Substitutions in a minibinder directed at a Paenibacillus InsJ-like protein

The binder covers a largely helical surface of the target, where aliphatic side chains lie among amides and charged groups. The target is the insertion element IS150 protein InsJ-like helix-turn-helix domain-containing protein from Paenibacillus, and the binder is a 65-residue minibinder. Every structure and binding effect described here is computed, not measured.

Target sequence: MTRFSTNEKIQAVMRYKKGSDSLKTIAKSIGVHHSVFSNWISQYEHHGEEAFKKGYTSYPAQIKLDVLNYMNEFGTSARETAAIFNIASHSTILSWQRSLELHGIDALRP

Starting binder sequence: SAEEELYQYIQLFQIIFRLYLKARRRAAASDGGDGEEAEAKIRRYSAILRKIASQILELIRAIQQ

A model of the two together, with the target as the first chain:
């Protein structure tokens, strides 16, 4: 199980905003997939530090697509994929997959 | 933007297409019972793929305007 604290996420975003390191470099250095880190940056830009408080959960369509595409491409299980993308529960990925099968692209919108 | 949306629909198409191919493989290997469920999935995914393809074409047209 991999999880990042609010402060760790803020520090990573501030490192990116400082401009000395690329998005992919920072994501790799902290052990998170670059699409997840990109989402942290976006969430911080829209919501500030509030985005990272406990109880706040938002997965934009791009993150859902990246997660599902990775799982299909590499054949990883939902549990493996959740660990790779630092998603708290693999059931979240399974719910996205079920919703996609029923509703197409509309299922991935927040 | 239209370009971002186009990329997202292409990614979705790729995901559904792989599910479609998996359903086709299961239908081809089936001895009966699983074949009906696999055929239902093939029909469902085909419909979704057509809808996504239509959206992709509309977005391409919009970008080229």
């Amino acid at each position: 199980m991999t999880r990042f604290s609010t402060n760790e996420k803020i520090q990573a975003v501030m490192r990116y905003k400082k401009g000395s390191d690329s998005l992919k470099t920072i994501a790799k250095s902290i052990g998170v997939h670059h699409s997840v880190f990109s989402n942290w940056i976006s969430q911080y830009e829209h919501h500030g530090e509030e985005a990272f408080k406990k109880g706040y959960t938002s997965y934009p369509a791009q993150i859902k697509l990246d997660v599902l595409n990775y799982m299909n491409e590499f054949g990883t299980s939902a549990r493996e994929t959740a660990a790779i993308f630092n998603i708290a529960s693999h059931s979240t990925i399974l719910s996205w997959q079920r919703s996609l099968e029923l509703h197409g692209i509309d299922a991935l919108r927040p | 933007s239209a370009e971002e949306e186009l990329y997202q629909y292409i990614q979705l198409f790729q995901i559904i297409f792989r599910l479609y191919l998996k359903a086709r493989r299961r239908a081809a290997a089936s001895d009966g019972g699983d074949g009906e469920e696999a055929e239902a999935k093939i029909r469902r995914y085909s419909a979704i793929l057509r809808k996504i393809a239509s959206q992709i074409l509309e977005l391409i047209r919009a970008i080229q305007q």

Each trial makes one or more substitutions in the incumbent, the best design so far, and is judged against it. The first incumbent is the starting design, which cannot be placed on the target with confidence.

In trial 1, the binder bearing I15T+I16Y is predicted to engage the target less tightly than the incumbent does. Adjacent isoleucines in binder helix 1 become a small polar residue and a large aromatic one. Neither design has a reliable pose, so contacts cannot explain the decline, and the pair is discarded.

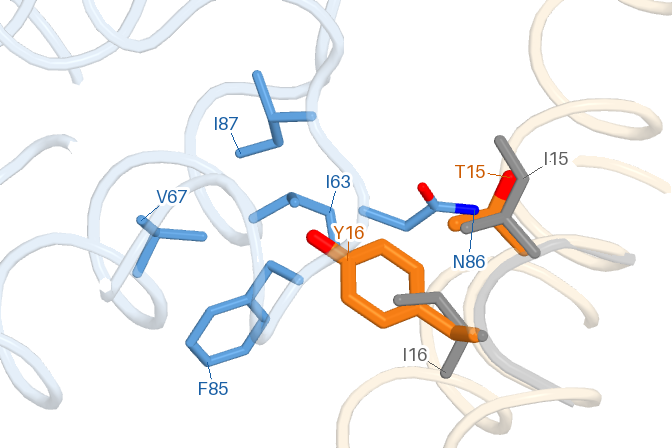
I15T+I16Y with target Ile63, Val67, Phe85 and Ile87, the old binder laid onto the new pose; close-ups show old side chains in gray, new ones in orange and target residues in blue. In every panel, a dashed line is a polar contact in that particular model; the text follows the consensus of the predictions, so the two can differ.

Trial 2 introduces E5L+R44Y, and the predicted affinity is lowered. Each binder helix gives up a charged residue for a more hydrophobic one. The binding mode remains uncertain and offers no explanation, and the starting design stays.

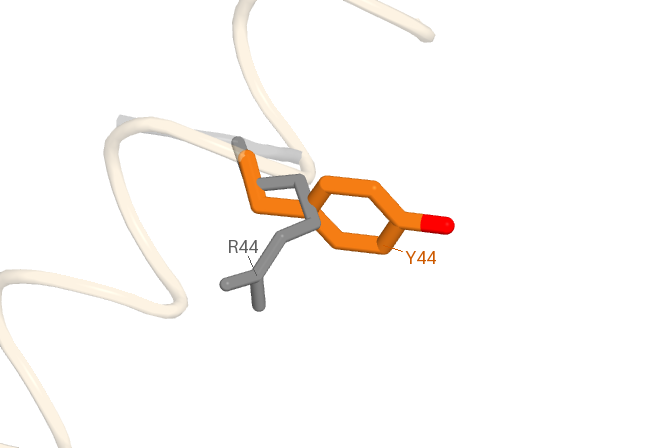
R44Y, with the old binder laid onto the new pose and no target residue near enough to draw.

Relative to the incumbent, Q8E+I48V in trial 3 seems to disfavor complex formation in the prediction. Binder helix 1 gains a negative charge and helix 2 loses a methyl group. Again there is no dependable interface to interpret, and neither substitution is kept.

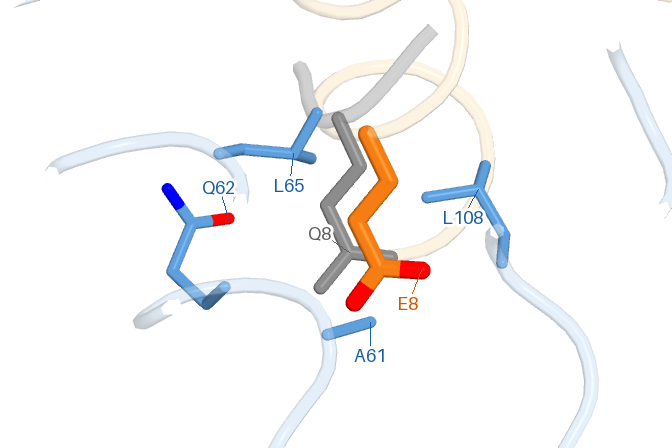
Q8E with target Ala61, Gln62, Leu65 and Leu108.

With L12A, in trial 4, the binder is expected to bind more tightly. A confident pose now emerges, in which Ala12 of binder helix 1 rests against target Ile105. The smaller side chain may let the helix approach a surface from which leucine held it away, although the earlier pose is too uncertain to confirm a clash. This design becomes the incumbent.

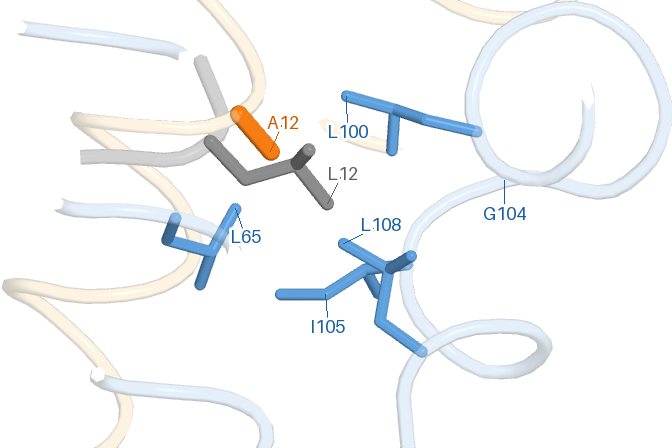
L12A with target Leu65, Leu100, Gly104, Ile105 and Leu108.

In trial 5, the binder bearing Y9F+R18E is predicted to underperform the incumbent. In helix 1, Phe9 preserves the packing of Tyr9 on target Ile105. Binder Arg18, however, both packs against and hydrogen-bonds to target Asn72, which Glu18 only grazes. Binder Tyr7 also loses target Gln62, and binder Tyr45 loses its hydrogen bond to target Glu101. An acid at position 18 may be repelled by nearby target Glu73, but the two substitutions are not separated, and both are dropped.

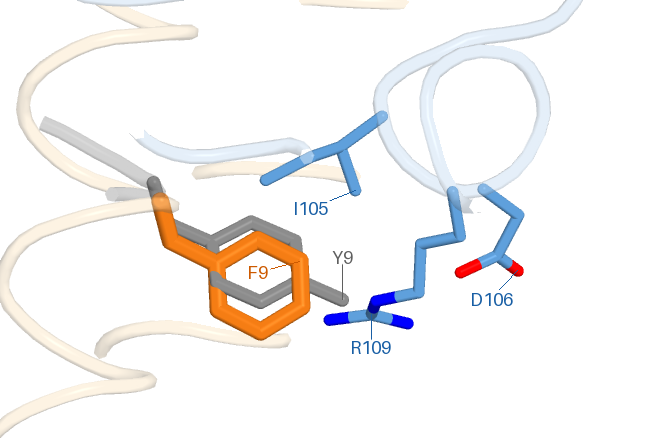
Y9F with target Ile105, Asp106 and Arg109.

The binder bearing I15Y+I16F, in trial 6, is modelled as engaging the target more tightly than the incumbent does. Binder Ile15 lies against target Leu68, Asn69 and Leu100. Tyr15 covers Leu68, Asn72, Leu100 and Glu101, hydrogen-bonds to Gln97 and Glu101, and bonds through its backbone to Asn69. Binder Phe16 retains the contact of Ile16 with target Leu100 and extends it to Glu101.

Elsewhere, hydrogen bonds form from the binder's Gln11 backbone to target Asn69 and from binder Arg44 to the target's Glu101 backbone, while binder Gln8, Ala12 and Tyr45 give up contacts. Tyrosine plausibly suits this mixed patch by offering a ring to the leucines and a hydroxyl to the polar rim. Both substitutions are carried forward, and the credit belongs to the pair.

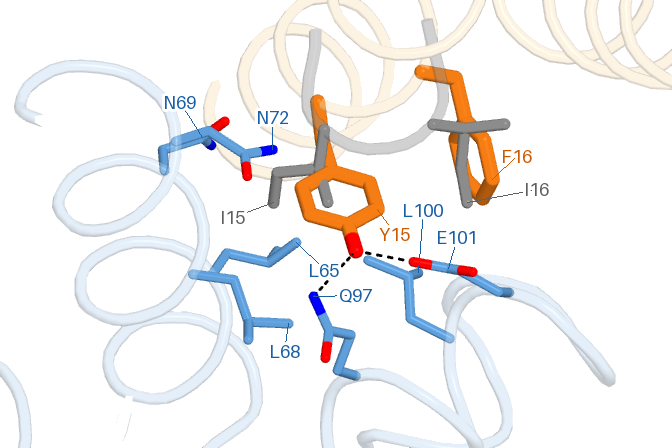
I15Y+I16F with target Leu68, Asn69, Asn72, Gln97, Leu100 and Glu101.

Consider Y15T, in trial 7. Relative to the incumbent, the computed affinity is sharply lowered. The packing and hydrogen bonds of binder Tyr15 give way to a complex with no reliable pose. Threonine also carries a hydroxyl, but is probably too short to span the target from Leu68 to Glu101. Tyr15 is retained.

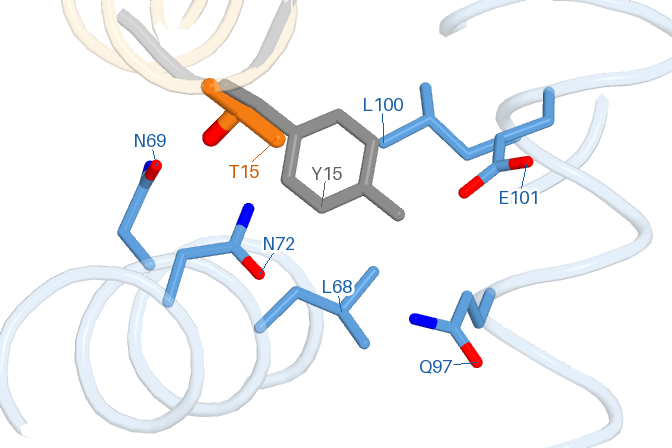
Y15T laid onto the earlier design's pose, with target Leu68, Asn72, Leu100 and Glu101.

In trial 8, Q14M+Y15L is predicted to disfavor complex formation strongly. Gln14 of binder helix 1 touches target Asn69, whereas Met14 finds no lasting partner. Of the contacts made by Tyr15, Leu15 keeps only target Leu68. Other binder residues lose contact with target Asn72 and Glu101 and gain it with Gly104 and Ile105, which suggests a shifted pose. Hydrophobicity alone appears insufficient at position 15, though Met14 may share the blame. The pair is rejected.

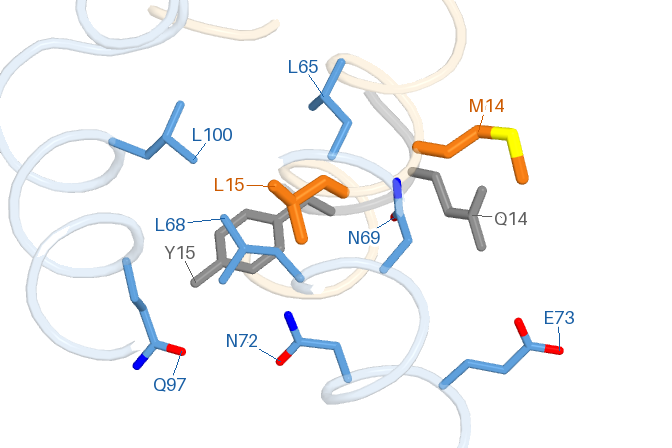
Q14M+Y15L with target Leu68, Asn69, Asn72, Glu73 and Leu100.

With Q8L+R18L, in trial 9, tighter binding is expected. Binder Gln8 packs against target Leu65 and hydrogen-bonds to Arg109. Leu8 trades that bond for broader packing across Ala61, Gln62, Leu65 and Ile105. Binder Leu18 lies against target Asn72 and Glu73, as Arg18 does, and binder Lys22 gains a hydrogen bond to Asn72. Better burial of the mostly nonpolar patch facing position 8 is a likely contributor, although it is not tested alone. The variant becomes the incumbent.

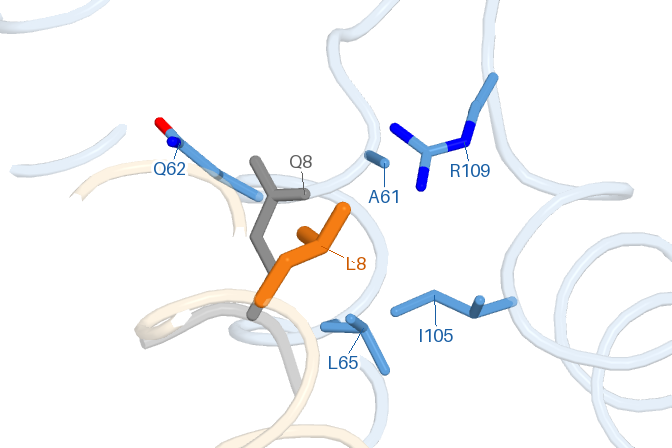
Q8L with target Ala61, Gln62, Leu65, Ile105 and Arg109.

In trial 10, the binder bearing Y7N+L8Y falls far below the incumbent in predicted binding. Tyr7 of binder helix 1 rests on target Gln62 and hydrogen-bonds to Asp66, while the shorter Asn7 scarcely reaches Gln62. Binder Tyr8 keeps much of the packing of Leu8, exchanges target Gln62 for Arg109, and bonds to the backbone of Ile105. Farther along, binder Tyr15 and Phe16 both lose their packing on target Glu101. The bulky ring may displace the helix, the loss of Tyr7 may loosen it, or both. Neither change is kept.

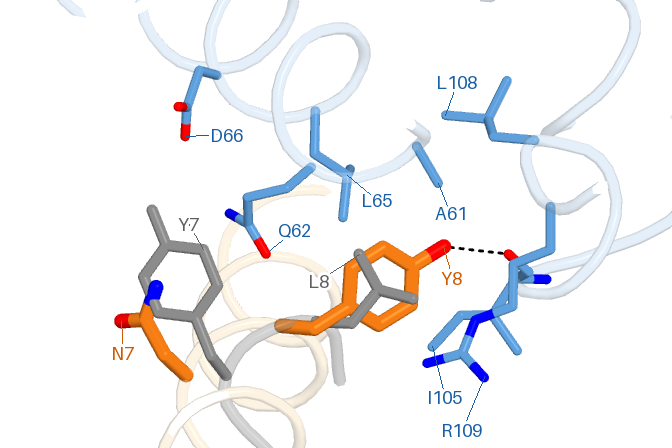
Y7N+L8Y with target Gln62, Leu65, Asp66, Ile105 and Arg109.

The binder bearing F16Y, in trial 11, is predicted to engage the target far less tightly than the incumbent does. Tyr16 stays on target Leu100 and adds a hydrogen bond to its backbone, but loses the contact of Phe16 with Glu101. Binder Tyr15 and Lys22 lose hydrogen bonds to target Asn72, and binder Leu18 leaves target Glu73. Accommodating the hydroxyl apparently disturbs more than its new bond repays, so Phe16 stays.

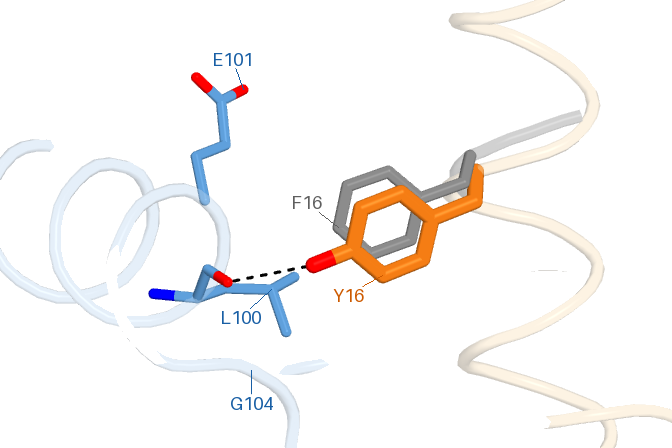
F16Y with target Leu100, Glu101 and Gly104.

Trial 12 introduces Y15Q, and the modelled affinity is greatly lowered. Binder Gln15 packs against target Leu68, Asn69 and Leu100 and hydrogen-bonds to Asn69, Asn72 and the Leu68 backbone. It lacks the tyrosine's contacts with Glu101, however, and binder Leu18 and Lys22 again lose contacts. A flexible amide seems a poor replacement for a rigid ring that reaches across the site, even when it finds polar partners. The incumbent stands.

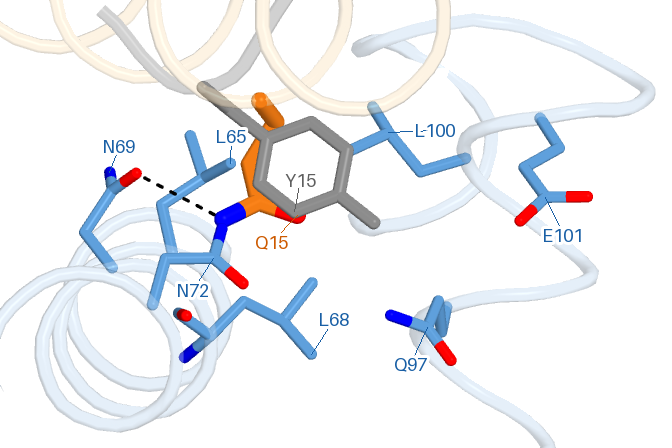
Y15Q with target Leu68, Asn69, Asn72, Leu100 and Glu101.

Relative to the incumbent, Y9T in trial 13 is computed to disfavor complex formation by a wide margin. Binder Tyr9 packs against target Ile105, which Thr9 merely brushes, and the hydrogen bond from binder Tyr7 to target Asp66 disappears. Threonine probably leaves Ile105 poorly covered, and its branched side chain is also less suited to a helix. Tyr9 is kept.

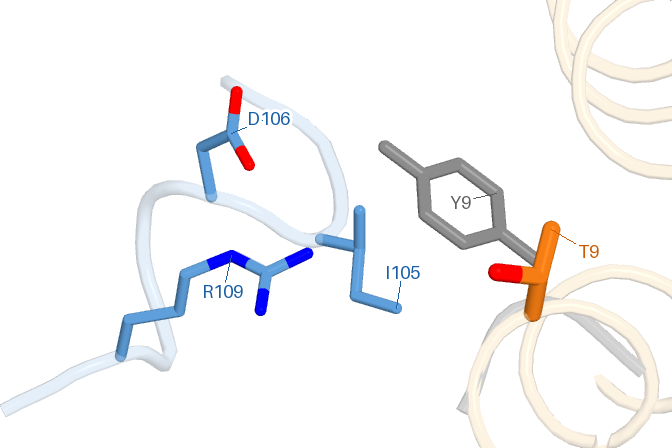
Y9T with target Ile105, Asp106 and Arg109.

With F16L+L19D, in trial 14, the binder is expected to bind much less tightly. Leu16 holds target Leu100 but, unlike Phe16, misses Glu101. Leu19 of binder helix 1 lightly touches target Asn72 and Glu101, whereas Asp19 makes no stable contact. Some packing appears elsewhere, but binder Tyr7 and Tyr15 lose hydrogen bonds, including that of Tyr15 to Glu101. Removing the ring and placing an acid near a target glutamate could each be costly, and the pair is discarded.

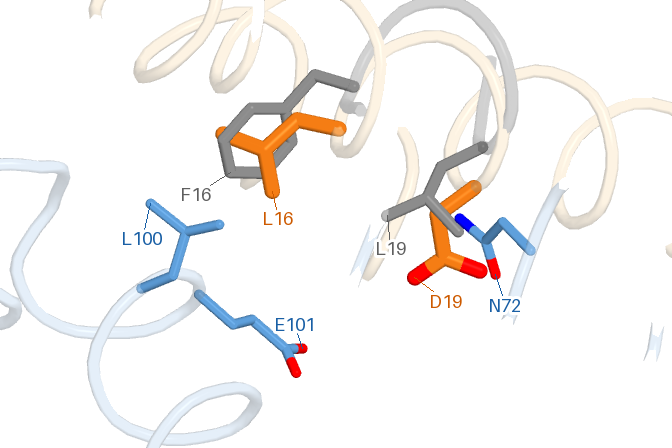
F16L+L19D with target Asn72, Leu100 and Glu101.

In trial 15, the binder bearing Q14K is predicted to engage the target more tightly than the incumbent does. Binder Gln14 here hydrogen-bonds to target Glu73. Lys14 forms a salt bridge with that residue and packs against both it and Asn69. The charge pairing presumably outweighs the loss of a hydrogen bond between binder Gln11 and target Asp66. Q14K is carried forward.

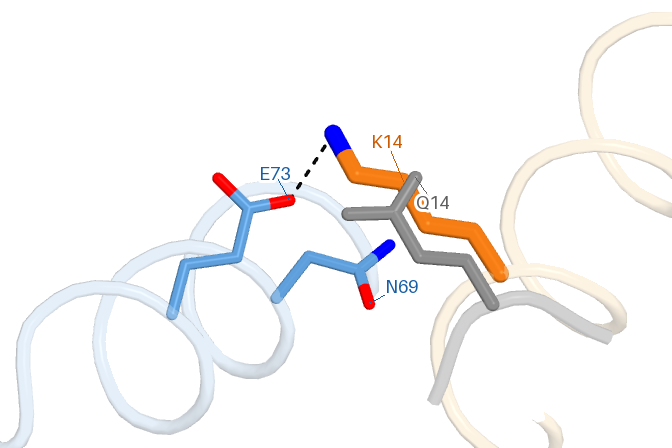
Q14K with target Asn69 and Glu73.

Consider E5Y, in trial 16. The predicted affinity is lowered relative to the incumbent. Glu5, early in binder helix 1, forms a salt bridge with Arg109 in a target loop, and Tyr5 replaces this with packing alone. Binder Ala12 and Leu19 also lose target Ile105 and Glu101, respectively. The arginine appears better served by an opposite charge than by a ring, and Glu5 remains.

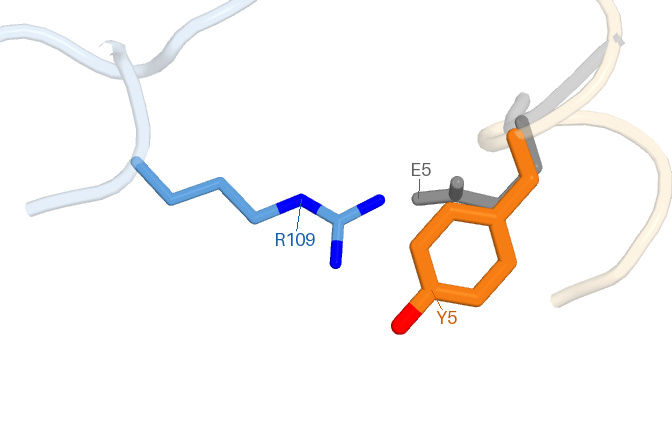
E5Y with target Arg109.

In trial 17, E4Q+Q11S seems to leave modelled complex formation essentially unaffected. Binder position 4 only skims target Gln62 with either side chain. Binder Ser11 preserves the packing of Gln11 on target Leu65 and its backbone bond to Asn69. New hydrogen bonds to Gln62, from Ser11 and the binder's Leu8 backbone, may offset contacts lost by binder Tyr7, Lys14 and Lys22. The incumbent is unchanged.

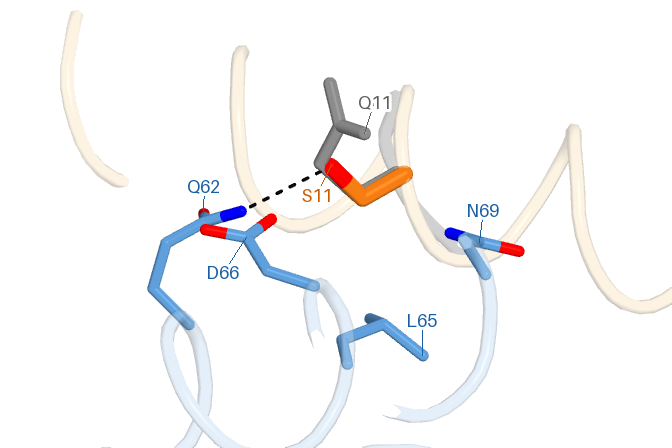
Q11S with target Gln62, Leu65, Asp66 and Asn69.

With K14R+L19M, in trial 18, the binder is expected to bind about as tightly as the incumbent. Like Lys14, Arg14 lies against target Asn69 and forms a salt bridge with Glu73, suggesting that either cation serves. Binder Met19 touches target Glu101 more lightly than Leu19 now does. Added hydrogen bonds from binder Tyr15, Lys22 and Tyr45 bring no evident net benefit, and the pair is not adopted.

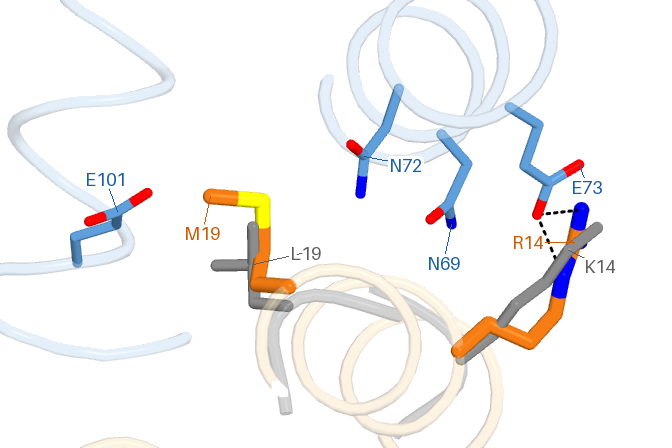
K14R+L19M with target Asn69, Asn72, Glu73 and Glu101.

In trial 19, the binder bearing L8I+L18M is predicted to outperform the incumbent. Ile8 keeps the packing of Leu8 on target Ala61, Gln62 and Leu65, but not on Ile105. Binder Met18 only grazes target Asn72, whereas Leu18 rests on both Asn72 and Glu73. Binder Tyr7 gains packing on target Asp66, and binder Lys22 loses its bond to Asn72. These changes are mostly losses and do not explain the improvement. Both substitutions are kept.

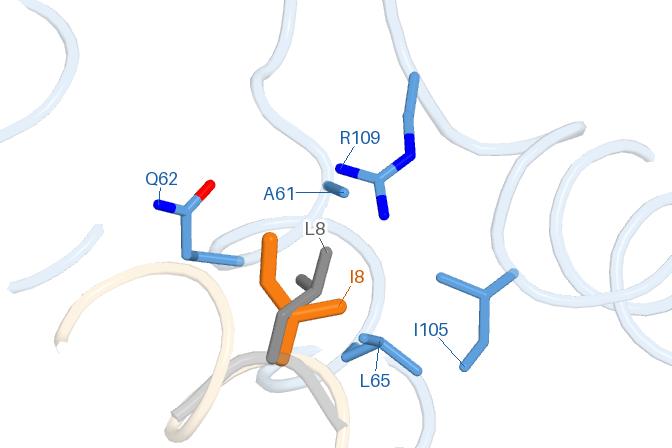
L8I with target Ala61, Gln62, Leu65, Ile105 and Arg109.

The design from trial 19 is the best overall and differs from the start by Q8I+L12A+Q14K+I15Y+I16F+R18M. Its predicted binding is far better than that of the starting design, and its interface is modelled with confidence.

Final binder sequence: SAEEELYIYIQAFKYFFMLYLKARRRAAASDGGDGEEAEAKIRRYSAILRKIASQILELIRAIQQ

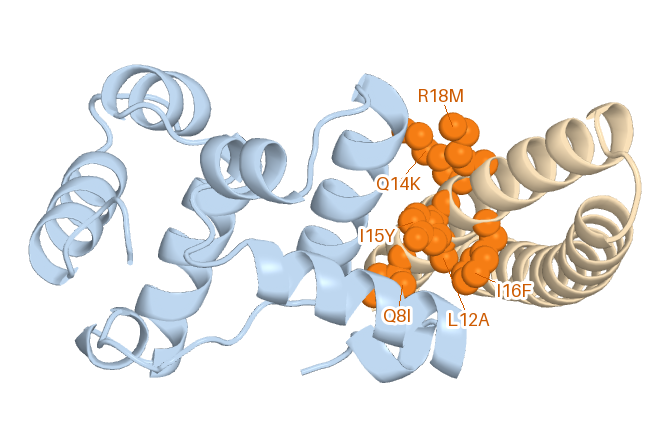
The final complex, with the target in pale blue, the binder in pale orange and the side chains that differ from the start as orange spheres.

The predictions favor a binder whose helix 1 carries nearly the whole interface, with helix 2 adding a hydrogen bond from Arg44 to the target's Glu101 backbone. At the center, they favor tyrosine at binder position 15, spanning target Leu68 and Leu100 and bonding to Glu101, and phenylalanine at 16, against Leu100 and Glu101. Target Ile105 is best met by a small alanine at binder position 12 and a large side chain such as tyrosine at 9. Evidence from paired substitutions supports an aliphatic residue at 8, over target Ala61, Gln62 and Leu65, and tyrosine at 7, reaching target Asp66. At the edges, the predictions favor complementary charges, with glutamate at binder position 5 for target Arg109 and lysine or arginine at 14 for target Glu73.

Binder positions 4, 11, 18 and 19 tolerate some change, although the variants with an acid at 18 or 19 fare worse, as does the one with tyrosine at 8, each alongside another substitution. The changes most clearly disfavored in the predictions are replacing the ring at 15, shortening position 9 to threonine and adding a hydroxyl to the ring at 16. At positions 15 and 16, new hydrogen bonds do not appear to make up for lost aromatic packing.